The binder covered a surface of a histidine phosphatase family protein where helices and loops presented a mixture of basic, acidic and nonpolar side chains. It was a minibinder of 91 residues, and it met this surface with two helices and the loops at either end of its chain.

Target sequence: MTMDILLLRHGPTLWNREKRIQGRTDIPLSAEGLAAQAERSLPSGWQQAAWYSSPLQRARQTATALGLEVQLAPLLIEMDWGEWEGQRLPELRQQLGPAMQTMEDRGLDLCPPGGESPRQVQQRLYRWCEEQALQASQLTEYRVGAVTHKGVIRAALAAACDWNMLGRAPVKLDWQRAHWFRWQQGRLSLVQANC

Starting binder sequence: MKNYNKPIRKMTPEEQKKLIERMIKLAEKYGLEDLLKKIEAVPGSSDEEVRHVFYLLADEVEEKSEESEEDLEELKEDLEDLLGMNFEFDV

This is the structural model for those sequences.
Amino acid sequence: MTMDILLLRHGPTLWNREKRIQGRTDIPLSAEGLAAQAERSLPSGWQQAAWYSSPLQRARQTATALGLEVQLAPLLIEMDWGEWEGQRLPELRQQLGPAMQTMEDRGLDLCPPGGESPRQVQQRLYRWCEEQALQASQLTEYRVGAVTHKGVIRAALAAACDWNMLGRAPVKLDWQRAHWFRWQQGRLSLVQANC
Amino acid sequence: MKNYNKPIRKMTPEEQKKLIERMIKLAEKYGLEDLLKKIEAVPGSSDEEVRHVFYLLADEVEEKSEESEEDLEELKEDLEDLLGMNFEFDV
């Protein structure tokens, strides 16, 4: 069986504008971010997929604004950024100096204090993929969509491309567009970014 | 299969010089006189110091103009290649 997965990021929040790390902190869309979802559309044929959303408000609000009826997918919640949540990234970099660069250079194994790593995000993304594939085991093809987060989508890209999350990404993702992955035989591959 | 995983390495002096010259031009374009002095003091410094000063530059440039994304794009891409930075890291 082949499972096609469309992932898209929630709309903008005030913390995005402030360069403030959000993670598990449940920040809603800004008024402007919510309004902007009206201009957003899915690639042809995806409205009728089975749709899921991260449980965080910003993802749920985005799904609603796109006209999607969703089930919640706790496994697709954002990376836990631990003690860094709520801090402005420029200020955090000033505060931590070279220690910040050392932690960032771990790539897939970056782990903010009290948080999780992108590798751990990949692991729970794979569990979600396995659960979806099991539910659809009677089908030859299956389409599932999810409104989720930058950390989850980047973890998916890294898994699909065997990328360690250091340096230039395999593809520059447009965060206003959706990203099409395929799950087959326990592996994730990238079908098309920026749909 | 493409290999997207380049090892982290130090910039050569020539790579650093070209990068710093581009940062100077950008600081001049946006009238960032205090930061320009910091950038001009960077040659010969560690890659960590170059990375730090670039983050300061990018932050100030982004505050000055909505058009700054285009001005920063090529420089960010080069820093990703040269220093292993990833500008999609946050938020």

All structures and binding outcomes here were computed, and none was measured. In the starting model, binder helix 3 lay against target P90, R93 and Q101, while helix 4 faced target R168 and K172. The binder's N-terminal loop rested near target W163, and its C-terminal tail ran past target K150 and R154 toward R9. Each variant carried one or two swaps in the binder and was compared with the template, the best design up to that point.

The E62Q+E88D variant was predicted to perform worse against the target than the template. In helix 3, neutral Q62 gave up the salt bridge to target K19. In the tail, the shorter D88 kept its salt bridge to target K150 but lost a backbone hydrogen bond to that residue and its packing against R154. Either swap could have been responsible.

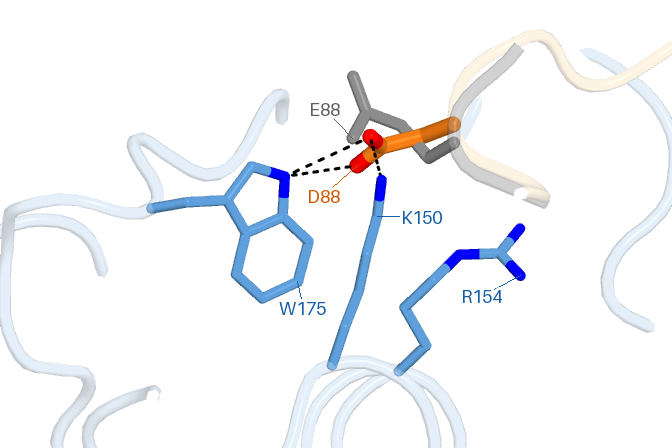
E88D is shown with the old side chain in gray, the new one in orange, and target K150, R154 and W175 in blue. Here and below, any dashes link polar atoms that lie close in one sampled model; the discussion ignores those that don't recur across predictions.

P7E+F89D seemed to help binding in the model, and this variant became the template. Position 7, in the N-terminal loop, had no lasting target contact before or after. In the tail, F89 had nestled among target W81, L89, M100, E104 and L110, whereas D89 only grazed K19, L89 and K150. Binder K6 meanwhile gained contacts with target N164, L166 and G167. An acid may have suited the nearby lysines, but neither swap was tested alone, and the contacts did not clearly explain why so much nonpolar packing could be spared.

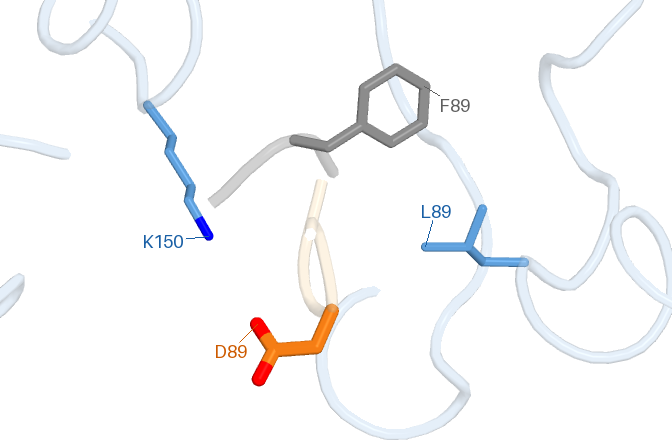
F89D is shown near target L89 and K150, with the old binder laid onto the new pose.

D90Q ranked below the template in predicted binding. D90, in the tail, had formed a salt bridge with target R9, a hydrogen bond with N16 and a backbone hydrogen bond with K150. Q90 simply leaned against target W81. Glutamine is longer than aspartate and uncharged, so it probably could not maintain that polar network.

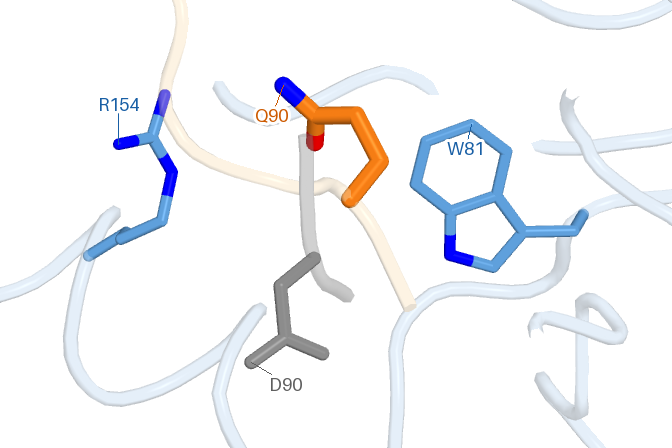
D90Q is shown near target W81 and R154, with the old binder overlaid on the new pose.

Y4F+D59F was predicted to make binding much weaker. Y4, in the N-terminal loop, had rested on target C161, W163 and P170, but F4 found no stable partner, and neighboring binder residues lost hydrogen bonds to target N164. In helix 3, F59 exchanged salt bridges with target K19 and R88 for packing against R93. With two regions disturbed, the cost could not be assigned to one swap.

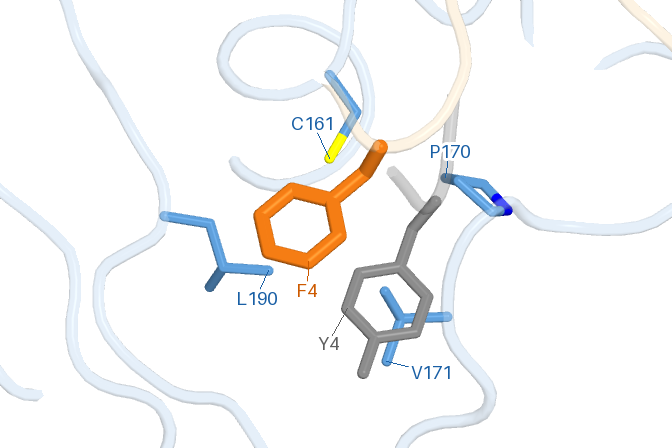
Y4F is shown with target C161, P170, V171 and L190, the old binder superimposed on the new pose.

Swapping in V91P left a much weaker binder, according to the prediction. The terminal valine had fitted against target I21 and W81, while proline lay against K19 and L89 instead. Proline restricts the backbone and lacks an amide hydrogen, which may have kept the end of the tail from settling on its nonpolar patch.

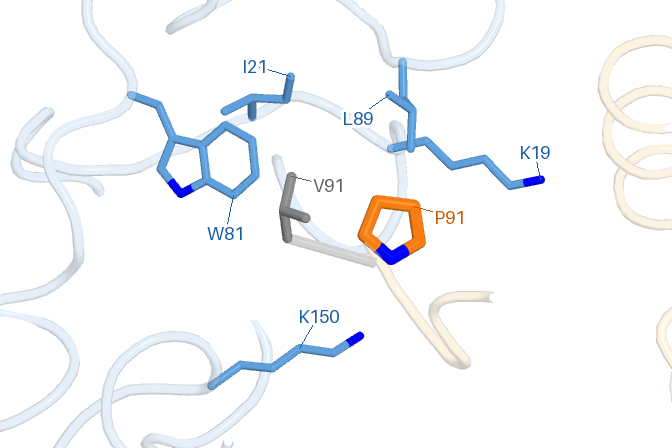
V91P is shown among target K19, I21, W81, L89 and K150.

The affinity of E80P+E88D was estimated to be far lower than the template's. In helix 4, P80 kept little of the glutamate's contact with target G167 and R168. In the tail, D88 lost salt bridges to target K150 and R154 and a backbone hydrogen bond to R93. A proline within a helix and an acid with less reach were both plausible causes.

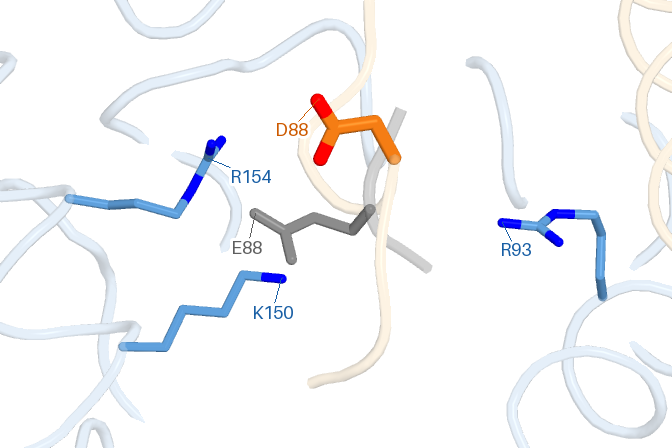
E88D is shown beside target R93, K150 and R154.

The E48L+H52L variant performed far worse than the template in the calculation. In helix 3, E48 had contacted target Q101, and H52 had lain against Q94. The variant could not be placed reliably on the target, so the leucines' contacts were unknown, and a preference for polar residues here remained only a possibility.

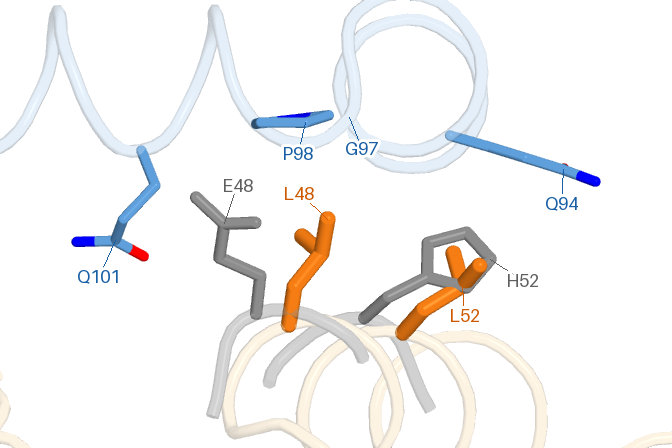
E48L+H52L is shown with target Q94, G97, P98 and Q101.

D59S+D90E appeared to hurt modelled binding badly. The small, neutral S59 lost the salt bridges to target K19 and R88. E90 retained its charge yet left target R9, N16 and K150 for W81, just as Q90 had. This suggested that length mattered at position 90, although the serine may have shared the blame.

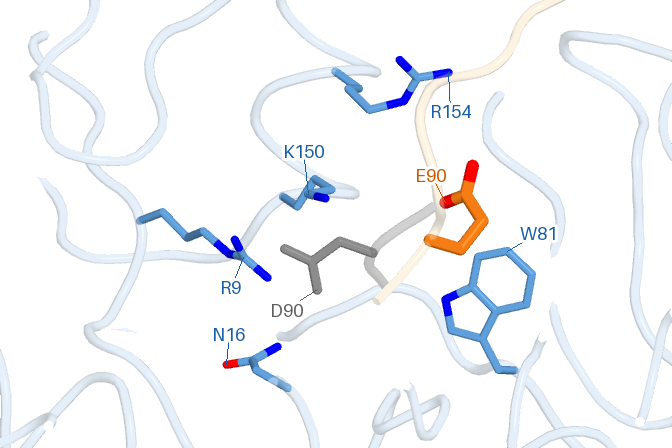
D90E is shown with target R9, N16, W81, K150 and R154.

E48R+E77A came out about equivalent to the template in predicted binding and was not carried forward. R48 added hydrogen bonds to target T102 and the backbone of P98. In helix 4, A77 still touched target R168 but could not form a salt bridge with it. A gain may have offset a loss, or both effects may have been small.

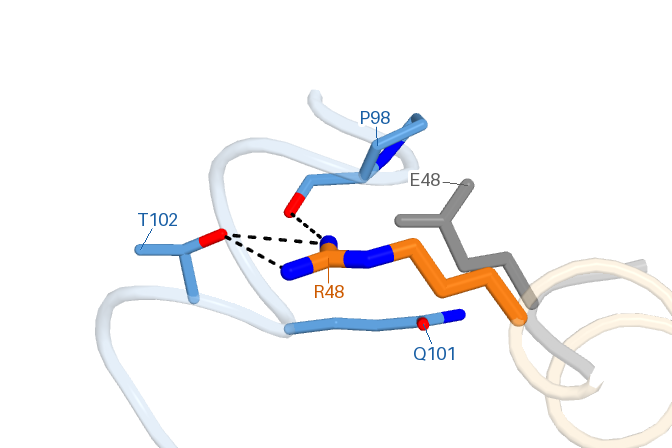
E48R is shown beside target P98, Q101 and T102.

E77V was expected to make binding much weaker. Valine lost the salt bridge to target R168 and scarcely reached that residue. Its branching close to the backbone also suits a helix poorly. That could explain the contrast with alanine, though alanine had been tested only alongside E48R.

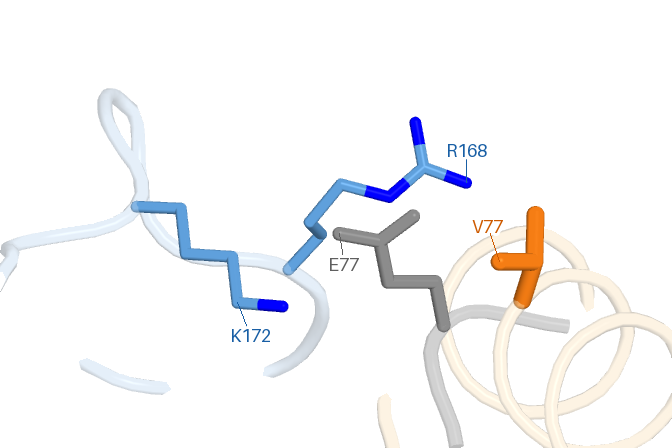
E77V is shown near target R168 and K172.

Introducing D89E gave a far weaker predicted binder. Both acids made only glancing contacts, D89 with target K19, L89 and K150, and E89 with L89 and R93, so the local contacts explained little. Elsewhere, binder D59 lost its salt bridge to target R88, and E73 its packing against target K172. One extra methylene may have altered how the binder sat.

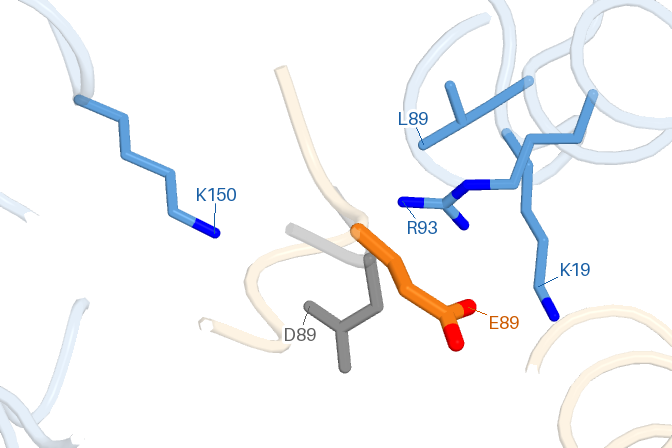
D89E is shown among target K19, L89, R93 and K150.

The estimated affinity of E77K fell far below that of the template. K77 lay against target R168 and made a backbone hydrogen bond to it, but a positive charge now stood where the salt bridge had been. Together with the valine result, this suggested that an acid was useful opposite R168.

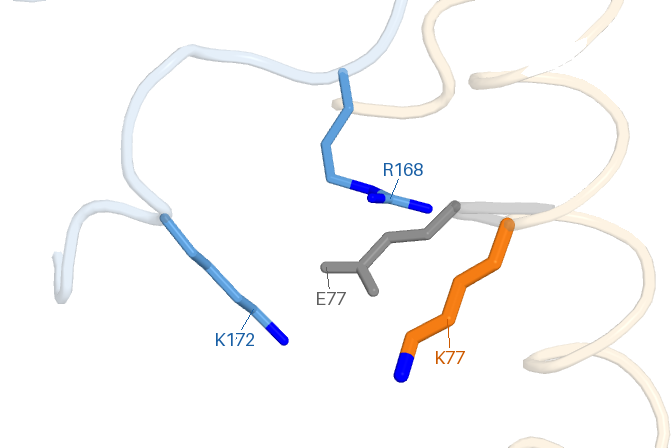
E77K is shown with target R168 and K172.

The Y55R variant was predicted to perform better than the template and replaced it. In helix 3, Y55 had only rested against target R93. R55 reached target Q101 with a hydrogen bond and E104 with a salt bridge, and nearby binder H52 gained a hydrogen bond to the backbone of target G97. These gains apparently outweighed the cost of placing a positive charge close to target R93. Because the swap was made alone, the improvement could be credited to it.

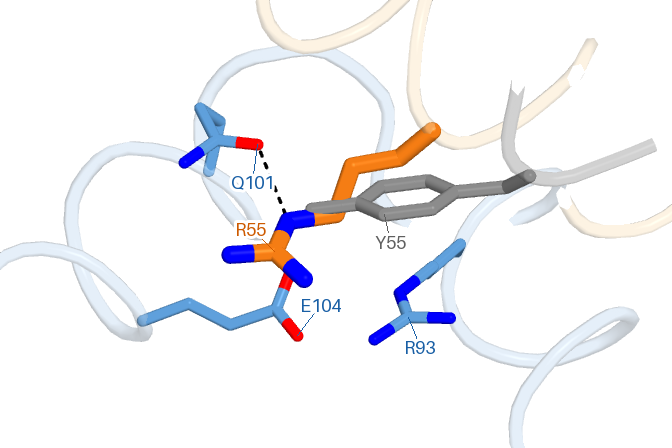
Y55R is shown beside target R93, Q101 and E104.

Y4L+H52Q seemed to harm binding severely in the model. L4 lost the tyrosine's hold on target C161, W163 and P170 and found no substitute. Q52 stayed against target G97 and P98 but lacked the histidine's hydrogen bond to G97 and its contact with Q101. Either set of losses could have mattered.

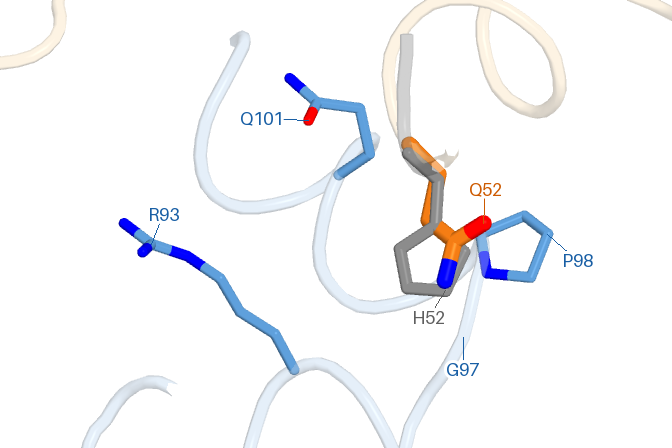
H52Q is shown with target R93, G97, P98 and Q101.

Y4F+E62I ranked above the template in predicted binding and became the new template. The pose shifted: F4 left the tyrosine's site for target L190, and I62 gave up the salt bridge to target K19 without finding another partner. Binder E48 and R51 gained hydrogen bonds to target Q101. Y4F had earlier fared badly with D59F, so its value may have depended on the accompanying residues. The benefit may have come from the new pose as a whole, and neither swap could be credited separately.

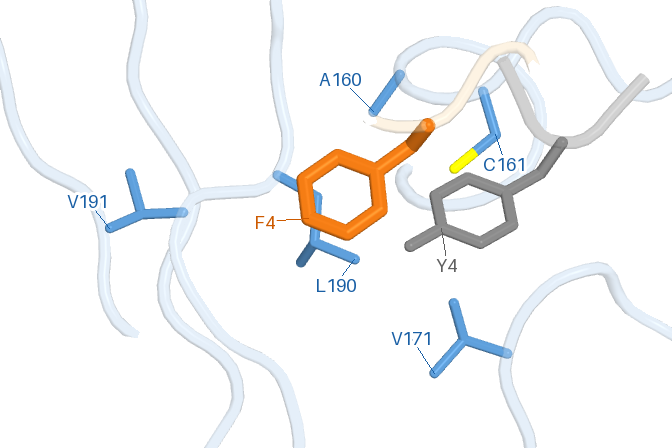
Y4F is shown with target A160, C161, V171, L190 and V191, the old binder laid onto the new pose.

On prediction, E73L+D81T made binding weaker. Both swaps removed acids from helix 4. L73 remained against target K172 without the salt bridge, and T81 lost both the salt bridge to target R168 and the hydrogen bond to its backbone. Poorer charge pairing was the likely cause.

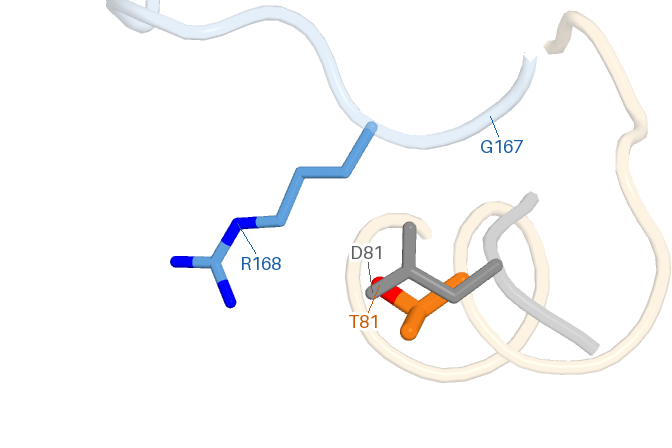
D81T is shown beside target G167 and R168.

Swapping in I8V+D59E left a much weaker binder in the calculation. Position 8, in the N-terminal loop, merely traded a faint contact with target P170 for one with L166. E59 kept the aspartate's contact with target P90 and its salt bridge, which in this template was to R93. These local changes did not explain the drop, but binder R51 lost its hydrogen bond to target Q101, and binder E63 its salt bridge to target R88.

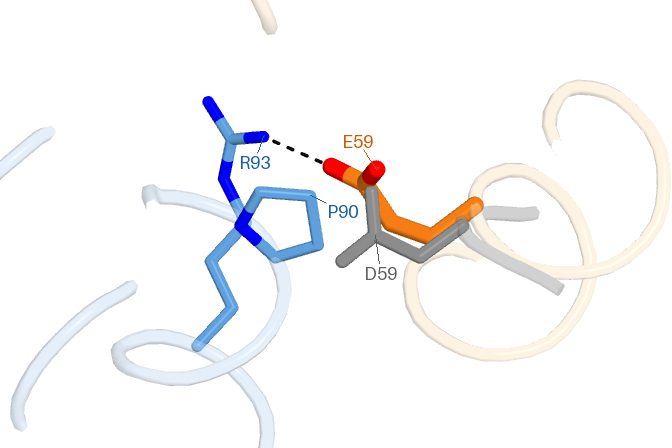
D59E is shown near target P90 and R93.

The affinity of R55K+D59E was estimated to be far lower than the template's. K55 still touched target Q101 but no longer paired with E104. E59 again kept its salt bridge to target R93, and again the bonds from binder R51 and E63 were lost. The repetition suggested that the longer acid disturbed helix 3, although D59E was never tested alone and the lysine may have added to the damage.

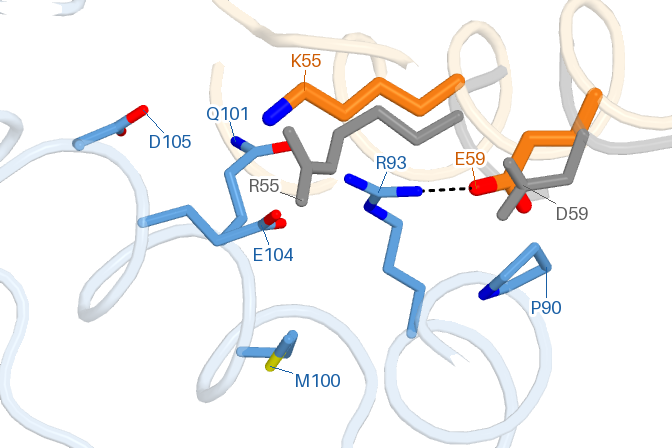
R55K+D59E is shown with target P90, R93, M100, Q101, E104 and D105.

The best design overall was therefore Y4F+P7E+Y55R+E62I+F89D. It was predicted to bind far better than the starting design, and its interface was modelled with confidence.

Final binder sequence: MKNFNKEIRKMTPEEQKKLIERMIKLAEKYGLEDLLKKIEAVPGSSDEEVRHVFRLLADEVIEKSEESEEDLEELKEDLEDLLGMNFEDDV

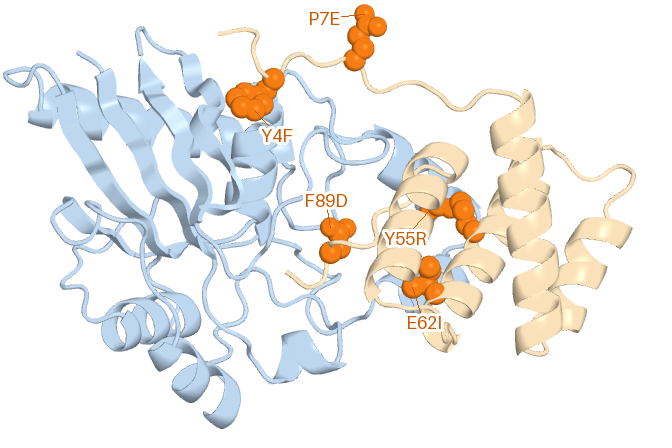
The whole final complex is shown with the target in pale blue, the binder in pale orange, and the side chains that differ from the start as orange spheres.

The predictions favored a binder that met this target's basic residues with acids. On helix 4, E77, D78 and D81 gathered around target R168, and E73 paired with target K172. In the tail, E88 paired with target K150, and D90 with R9 and K150, while V91 supplied a small nonpolar side chain for target I21 and W81. Length appeared to count alongside charge. Aspartate was clearly preferred to glutamate at position 89, and paired swaps pointed less firmly to aspartate at 59 and 90 and glutamate at 88.

Along helix 3, the favored pattern was mixed: R51 and R55 faced target D105 and E104, D59 and E63 faced target R93 and R88, and the polar E48 and H52 lay near target P98. In the N-terminal loop, the best designs kept an aromatic residue at position 4, though its partner depended on the pose. The predictions argued against proline at 91, glutamine at 90, and valine or lysine at 77. On the weaker evidence of paired swaps, they also discouraged proline at 80, leucines at 48 and 52, lysine in place of R55, and removal of the acids at 59, 73 and 81.